# Reshaping an antibody's interface with a PWWP domain

The surface covered by this antibody Fv combined a patch of aromatic, leucine and proline side chains with a more polar stretch beside a helix. It belonged to the PWWP domain of PWWP domain-containing protein 3 from Schizosaccharomyces pombe.

Target sequence: NGEYVLAKMSSFPWWPARVASQKSIPTEVRERLKRNFRMDNGIFVQFLPSRDYAIISSSNVLPLTVD

Starting design: VH: QVQLVQSGAEVKKPGASVKVSCKASGYTSTGYFINWMRQAPGQGLEWMGWIFVVVGYPTYADKFQGRVTFTLDTSISTAYMELSRLRSDDTAVYYCARVLEETPGYFDYWGQGTLVTVSS VL: DVVMTQSPLSLPVTLGQPASISCRSSQSVLSIMGNNLLHWYLQKPGQSPQLLIYLASNRYSGVPDRFSGSGSGTDFTLKISRVEAEDVGVYYCMQGMYPPPTFGQGTKLEIK

Predicted complex (target, then binder):
């Protein structure tokens, strides 16, 4: 599992997630993600606690820290 | 066995603050969220927010932003919810509940609830 | 916020008879993984809520098999095949797909 991050999607607050490798995501889901998000250099994340996936631009991903 | 034990009932006046504790016992995993809900008398459940125990990161529902603060004391496995500038419509039973990081967002264990009464 | 609408809000039932509760979401709660992020809780009189059904149709540990959940996307149903006295309380659906998680209004099941 990847590092904890905050990820931002339009209309939603910065939200806890984990960075996910493309290879760790089932092929069908990965292809669905690429169609839905259409982002060549985005970061794959899995939101918590829903455990749903998204592709987020690097400018909308921050390390999850409290300090 | 997992238990979430909350602090006892509180009676407060308008304008005061209340701090409710939620102690997790019988479980040592650090990968979970403590959620806070409330339930006004005769009403439904309302999510107030959560704190991610791994890093102590709180998230607040918009309605409560600016009035509620979630904190942790990890040395005693206890989460806290503090609600300030209390009003009579904050009278409710407040619940903490757990969501494991590895499960898809359901509340598997709930505290017993803490009645907070706000009256002049 | 995703609005969760339950019907009926009050459900008087004769012991031993079936009961059915509907939950509708204002947006689909079906994830890209194919899971419906819809959960059901029962709050018995004087008690905290307890989990009954997760991911629309899975019974949580210790929940009797007379409880079943079904539905997908926006329309969900909780069924009790034969109501027992211990089933009295308020039933809530909750969606976990879109923050913030939101609950239905509750359905109060009573024995008539």
């Amino acid at each position: 599992n990847g590092e904890y991050v905050l990820a931002k999607m339009s209309s939603f607050p910065w939200w806890p997630a984990r960075v996910a490798s493309q290879k760790s995501i089932p092929t069908e889901v990965r292809e669905r993600l690429k169609r839905n998000f259409r982002m060549d250099n985005g970061i794959f994340v899995q939101f918590l606690p829903s455990r749903d996936y998204a592709i987020i631009s690097s400018s909308n991903v921050l390390p999850l820290t409290v300090d | 066995q997992v238990q979430l034990v909350q602090s006892g009932a509180e009676v407060k006046k308008p304008g005061a603050s209340v701090k409710v504790s939620c102690k997790a016992s019988g479980y040592t995993s650090t990968g979970y969220f403590i959620n806070w809900m409330r339930q006004a008398p005769g009403q439904g459940l309302e999510w107030m927010g959560w704190i991610f125990v791994v890093v102590g990161y709180p998230t607040y529902a918009d309605k409560f932003q600016g009035r509620v603060t979630f904190t942790l004391d990890t040395s005693i496995s206890t989460a806290y919810m503090e609600l300030s500038r209390l009003r009579s419509d904050d009278t409710a039973v407040y619940y903490c509940a757990r969501v494991l990081e590895e499960t898809p967002g359901y509340f598997d264990y709930w505290g017993q609830g803490t009645l907070v009464t706000v009256s002049s | 916020d995703v609005v969760m609408t339950q019907s009926p809000l009050s459900l008087p039932v004769t012991l031993g008879q079936p009961a059915s509760i509907s939950c509708r979401s204002s947006q689909s709660v079906l994830s890209i993984m194919g899971n419906n992020l819809l959960h059901w809780y029962l709050q018995k009189p004087g008690q905290s809520p307890q989990l009954l059904i997760y991911l629309a149709s899975n019974r949580y540990s210790g929940v009797p098999d007379r409880f079943s959940g079904s539905g997908s996307g926006t329309d969900f149903t909780l069924k009790i095949s034969r109501v027992e006295a211990e089933d009295v309380g308020v039933y809530y659906c909750m969606q976990g797909m879109y923050p913030p998680p939101t609950f239905g209004q509750g359905t109060k099941l009573e024995i008539k």

Every structure and outcome here was predicted by computer, and nothing was measured. Numbering runs sequentially along each chain, without an antibody scheme. Binder residues are marked heavy or light, and unmarked residues are the target's.

## 1. Heavy T30K/G31H/P104Y

Heavy Thr30 and Gly31, in CDR-H1, had no stable target contact, while heavy Pro104, in CDR-H3, grazed Pro49, Ser50 and Arg51. Once the changes were introduced, the predicted interaction strengthened over the start, and this became the working design.

Heavy His31 hydrogen-bonded to Tyr4, and heavy Tyr104 lay against Arg51 with a backbone hydrogen bond to Pro49. Either could explain the gain, whereas heavy Lys30 found no steady partner.

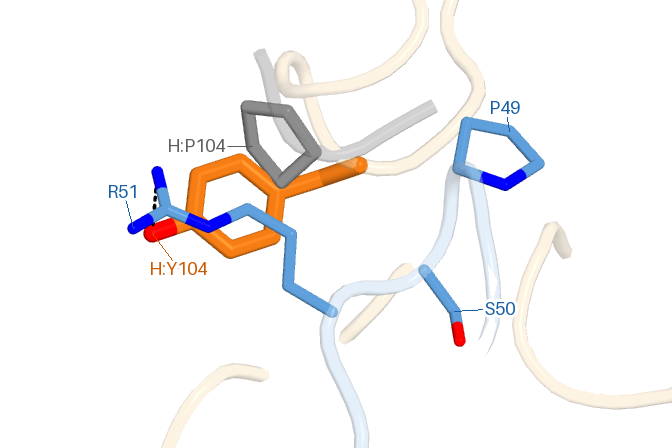
Heavy P104Y beside Pro49, Ser50 and Arg51, with the old side chain gray, the new one orange and the target's residues blue. Each close-up shows one of several predicted models, with close polar atoms joined by dashes; the discussion ignores those that don't recur across predictions.

## 2. Heavy W50R/F52V/V55T

In CDR-H2, heavy Trp50 touched Trp15 and Pro49, heavy Phe52 met Tyr4, Pro16 and Leu48, and heavy Val55 covered Leu64 through Val66. Predicted binding under these changes was severely impaired, and they were dropped.

The antibody could not be placed reliably, so its new contacts were unknown. Trading large aromatics for charge and smaller size probably suited this hydrophobic patch poorly.

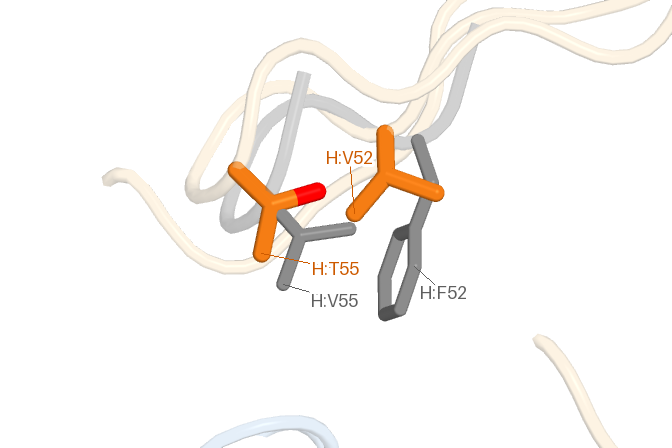
Heavy F52V/V55T, with the old binder laid onto the new pose.

## 3. Heavy F33I and light I32W

Heavy Phe33, in CDR-H1, rested on Pro16, Leu48 and Pro49. Light Ile32, in CDR-L1, touched Tyr53 and the helix residues Val29, Arg32 and Leu33. Put simply, the pair made the modelled binder stick less tightly, and it was set aside.

Heavy Ile33 reached only Pro49, while light Trp32 lost Val29 and a backbone hydrogen bond to Asp52 but bonded to the Tyr53 backbone. A poorer fit at either site may have contributed.

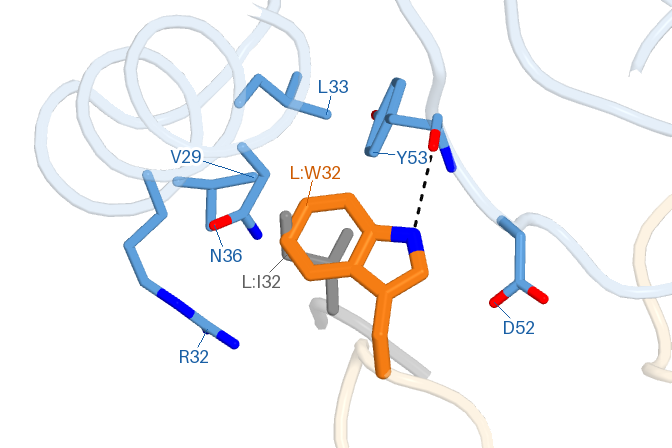
Light I32W among Val29, Arg32, Leu33, Asp52 and Tyr53.

## 4. Heavy G56R

Heavy Gly56, in CDR-H2, had no lasting target contact. The mutant was expected to bind more avidly than the working design, and replaced it.

Heavy Arg56 formed a salt bridge with Asp67. Its long, positive side chain likely helped by reaching an acidic loop residue that glycine could not.

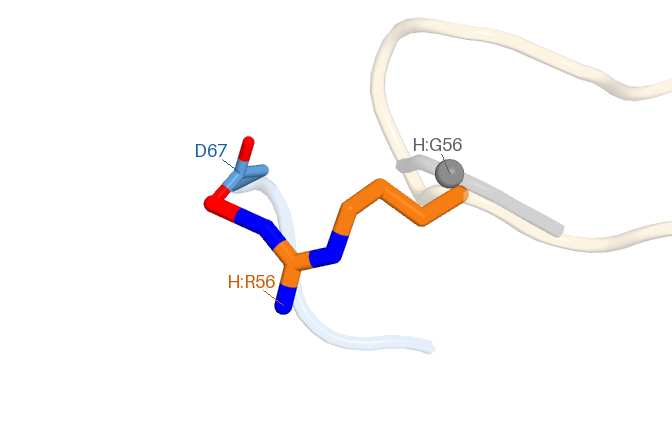
Heavy G56R beside Asp67.

## 5. Light G96A/M97K

In CDR-L3, light Gly96 skimmed Ser50 and light Met97 leaned on Asp52. The variant slightly enhanced predicted affinity and was carried forward.

Light Ala96 still only skimmed Ser50, but light Lys97 made a salt bridge with Asp52. Charge pairing may have offered a small benefit, though the changes were not separated.

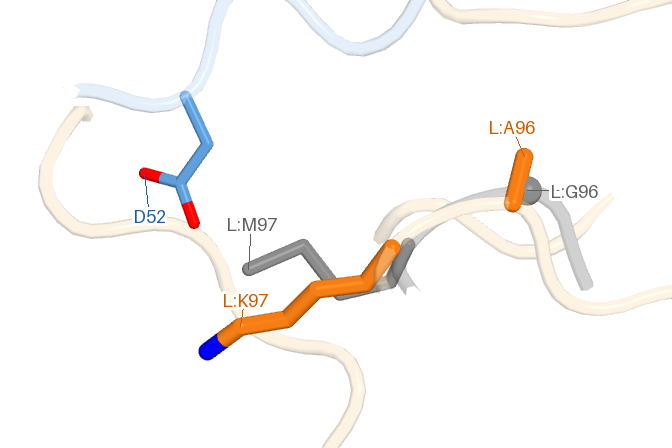
Light G96A/M97K near Asp52.

## 6. Heavy V55E/Y104Q and light M33Y

Heavy Val55 touched Tyr4, Leu64 and Val66, heavy Tyr104 engaged Pro49 and Arg51, and light Met33 met Val29 and Tyr53. With these changes in place, the computed interaction weakened greatly, and the working design stood.

Heavy Gln104 kept the backbone bond to Pro49, and light Tyr33 bonded to the Ser50 and Arg51 backbones. Heavy Glu55 lost Val66, and heavy Arg56 no longer lay against Asp67. A carboxylate beside nonpolar Leu64 and near acidic Asp67 was a plausible but unisolated cause.

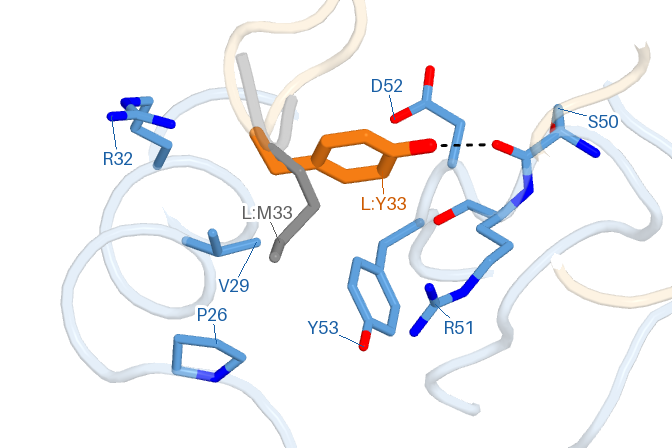
Light M33Y with Val29 and the stretch from Ser50 to Tyr53.

## 7. Heavy F33M/Y57W and light A96S

Heavy Phe33 covered Pro16, Leu48 and Pro49, heavy Tyr57 sat on Leu6 and Leu64, and light Ala96 brushed Ser50. Predicted binding was roughly preserved, and the changes were not kept.

Heavy Trp57 and light Ser96 retained their predecessors' contacts. Heavy Met33 held only Leu48, but heavy Trp50 picked up Pro16, perhaps compensating.

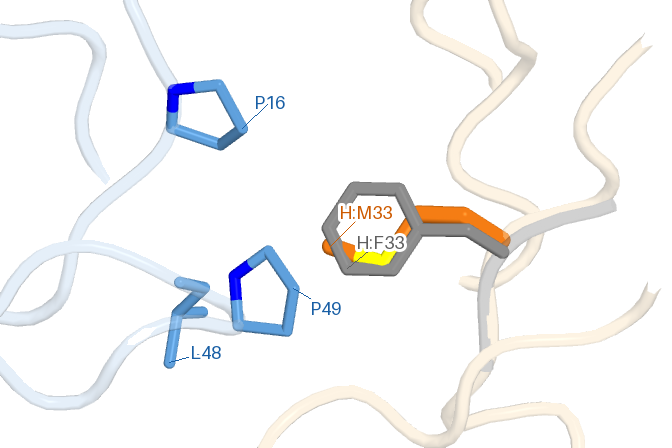
Heavy F33M beside Pro16, Leu48 and Pro49.

## 8. Light S31T

Light Ser31, in CDR-L1, lay against Asp52. The change left the modelled binder sticking much as before, so the working design stayed.

The similar threonine kept that contact. Light Lys97 lost its salt bridge to Asp52, suggesting that this bridge contributed little.

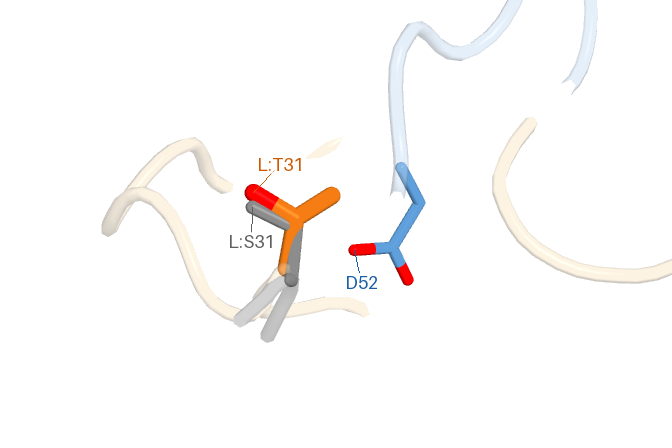
Light S31T next to Asp52.

## 9. Light L30V

Light Leu30, in CDR-L1, had no regular partner on the target. The mutant was expected to bind about as the working design did, and was not adopted.

Valine also stayed clear of the target, which probably explained the indifference.

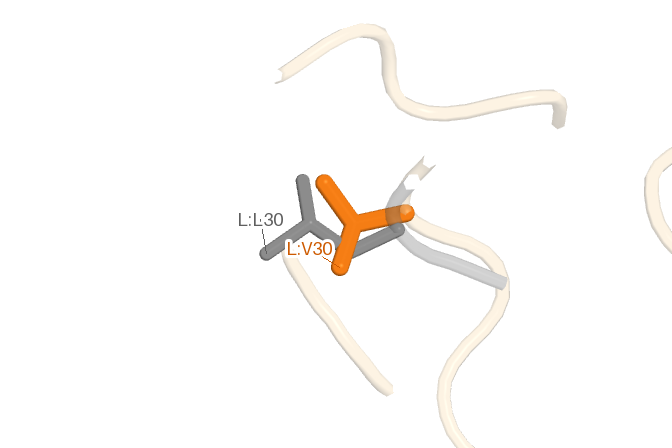
Light L30V, with no target residue close enough to draw.

## 10. Heavy V99T and light S31T

Heavy Val99, in CDR-H3, touched Pro49, and light Ser31 touched Asp52. The variant was about neutral for predicted affinity and was left behind.

Both contacts survived, although the light Lys97 bridge again disappeared. Threonine resembles valine in shape, which likely preserved the fit against Pro49.

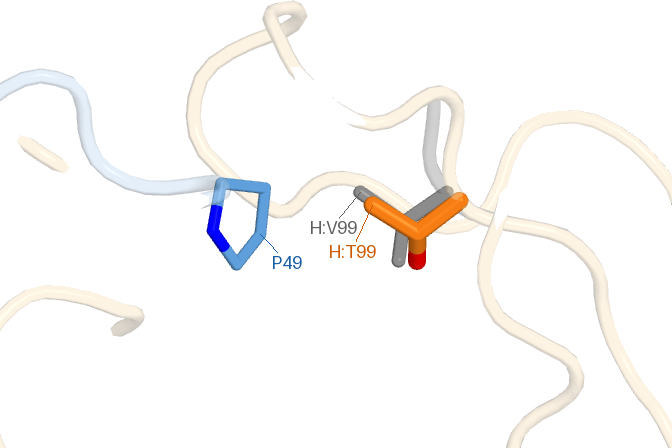
Heavy V99T beside Pro49.

## 11. Light M33V/Y98F

Light Met33 spanned Val29 and Tyr53, while light Tyr98, in CDR-L3, rested on Phe12. After these changes the predicted interaction persisted almost unaltered, and the working design remained.

Light Val33 kept only Tyr53, and the light Lys97 bridge was absent. Light Phe98 still met Phe12, suggesting that the tyrosine hydroxyl was dispensable.

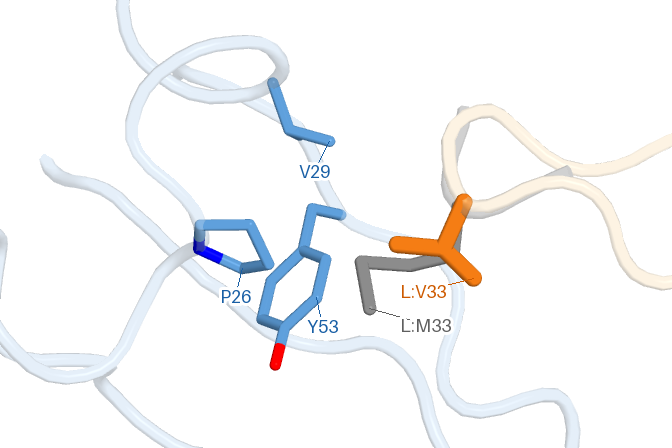
Light M33V with Pro26, Val29 and Tyr53.

## 12. Heavy E101D/Y104N and light Y98G

Heavy Glu101, in CDR-H3, hydrogen-bonded to Tyr4 and formed a salt bridge with Arg18. Heavy Tyr104 lay along Arg51, and light Tyr98 against Phe12. Computed binding was impaired, and the changes were discarded.

Heavy Asp101 kept the Tyr4 bond but lost Arg18, heavy Asn104 retained only the backbone bond to Pro49, and light Gly98 lost Phe12. The shorter side chains probably gave up too much contact collectively.

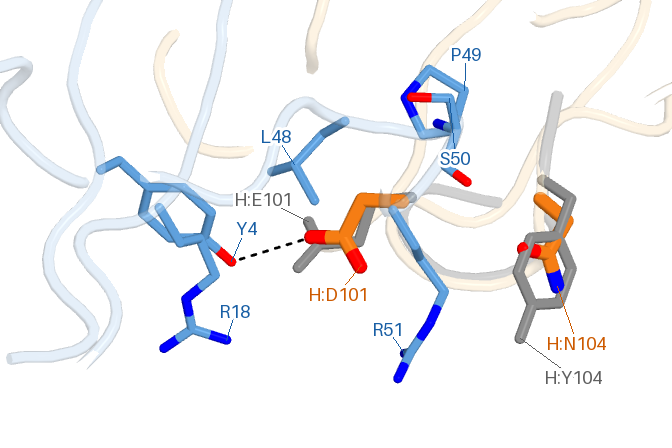
Heavy E101D/Y104N near Tyr4, Arg18, Pro49 and Arg51.

## 13. Heavy T103G

Heavy Thr103, in CDR-H3, made only glancing contact with Pro49. The binder was predicted to stick about as before, and the change was not retained.

Glycine likewise just brushed Pro49, so the threonine side chain had apparently added little.

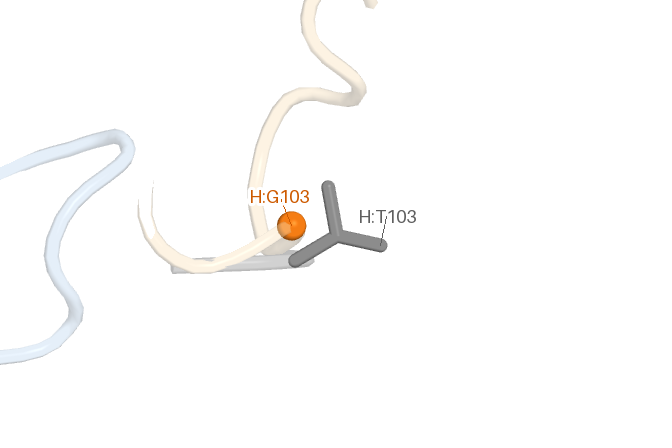
Heavy T103G, with no target residue near enough to show.

## 14. Light I32W/M33Y

Light Ile32 nestled against Val29, Arg32, Leu33 and Tyr53, and light Met33 against Val29 and Tyr53. The mutant was expected to bind about as avidly as the working design, which stayed in place.

Light Trp32 extended to Asn36 and Phe37, and light Tyr33 bonded to the Ser50 backbone, but both lost Val29. Gains and losses may have cancelled. This tolerance hinted that the heavy-chain changes caused the setbacks in designs 3 and 6.

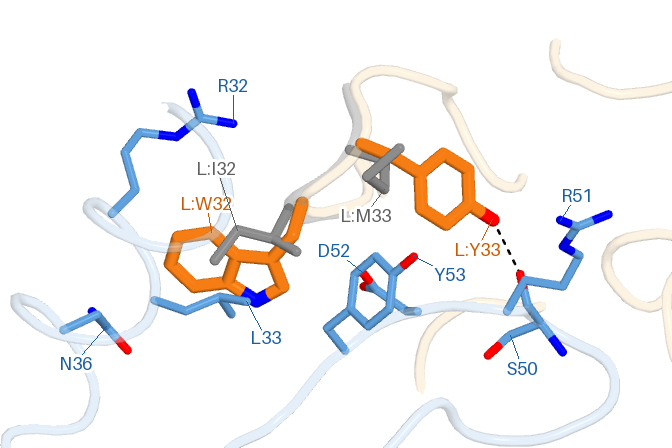
Light I32W/M33Y with Arg32, Leu33, Asn36, Ser50 and Tyr53.

## The resulting design

Design 5 was the best overall, carrying heavy T30K/G31H/G56R/P104Y and light G96A/M97K. It was predicted to bind far better than the start, with a confidently modelled interface.

Final sequence: VH: QVQLVQSGAEVKKPGASVKVSCKASGYTSKHYFINWMRQAPGQGLEWMGWIFVVVRYPTYADKFQGRVTFTLDTSISTAYMELSRLRSDDTAVYYCARVLEETYGYFDYWGQGTLVTVSS VL: DVVMTQSPLSLPVTLGQPASISCRSSQSVLSIMGNNLLHWYLQKPGQSPQLLIYLASNRYSGVPDRFSGSGSGTDFTLKISRVEAEDVGVYYCMQAKYPPPTFGQGTKLEIK

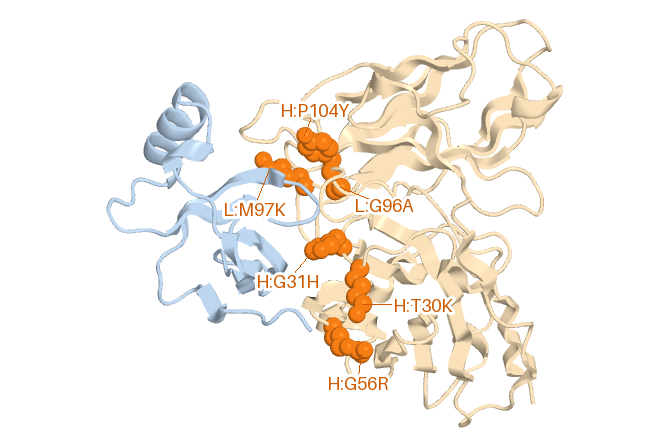
The whole final complex, with the target pale blue, the binder pale orange and side chains that differ from the start as orange spheres.

## What this target wants from a binder

The predictions favored a hydrophobic heavy-chain core, with aromatics at heavy 33, 50, 52 and 57 and valine at heavy 55 covering Tyr4, Trp15, Pro16, Leu48, Pro49 and Leu64. Around it, they favored heavy Arg56 opposite Asp67, the only gain traced to a single change. Heavy His31 at Tyr4 and heavy Tyr104 at Arg51 were favored as part of a group.

The light chain was more permissive, accepting aliphatic or aromatic residues at light 32 and 33 and either tyrosine or phenylalanine against Phe12. Light Lys97 near Asp52 offered at most a small predicted benefit.

The predictions disfavored combinations that put charge into the hydrophobic core or stripped its large aromatics, although methionine at heavy 33 was tolerated in one. They also argued against shortening heavy 101, heavy 104 and light 98 together.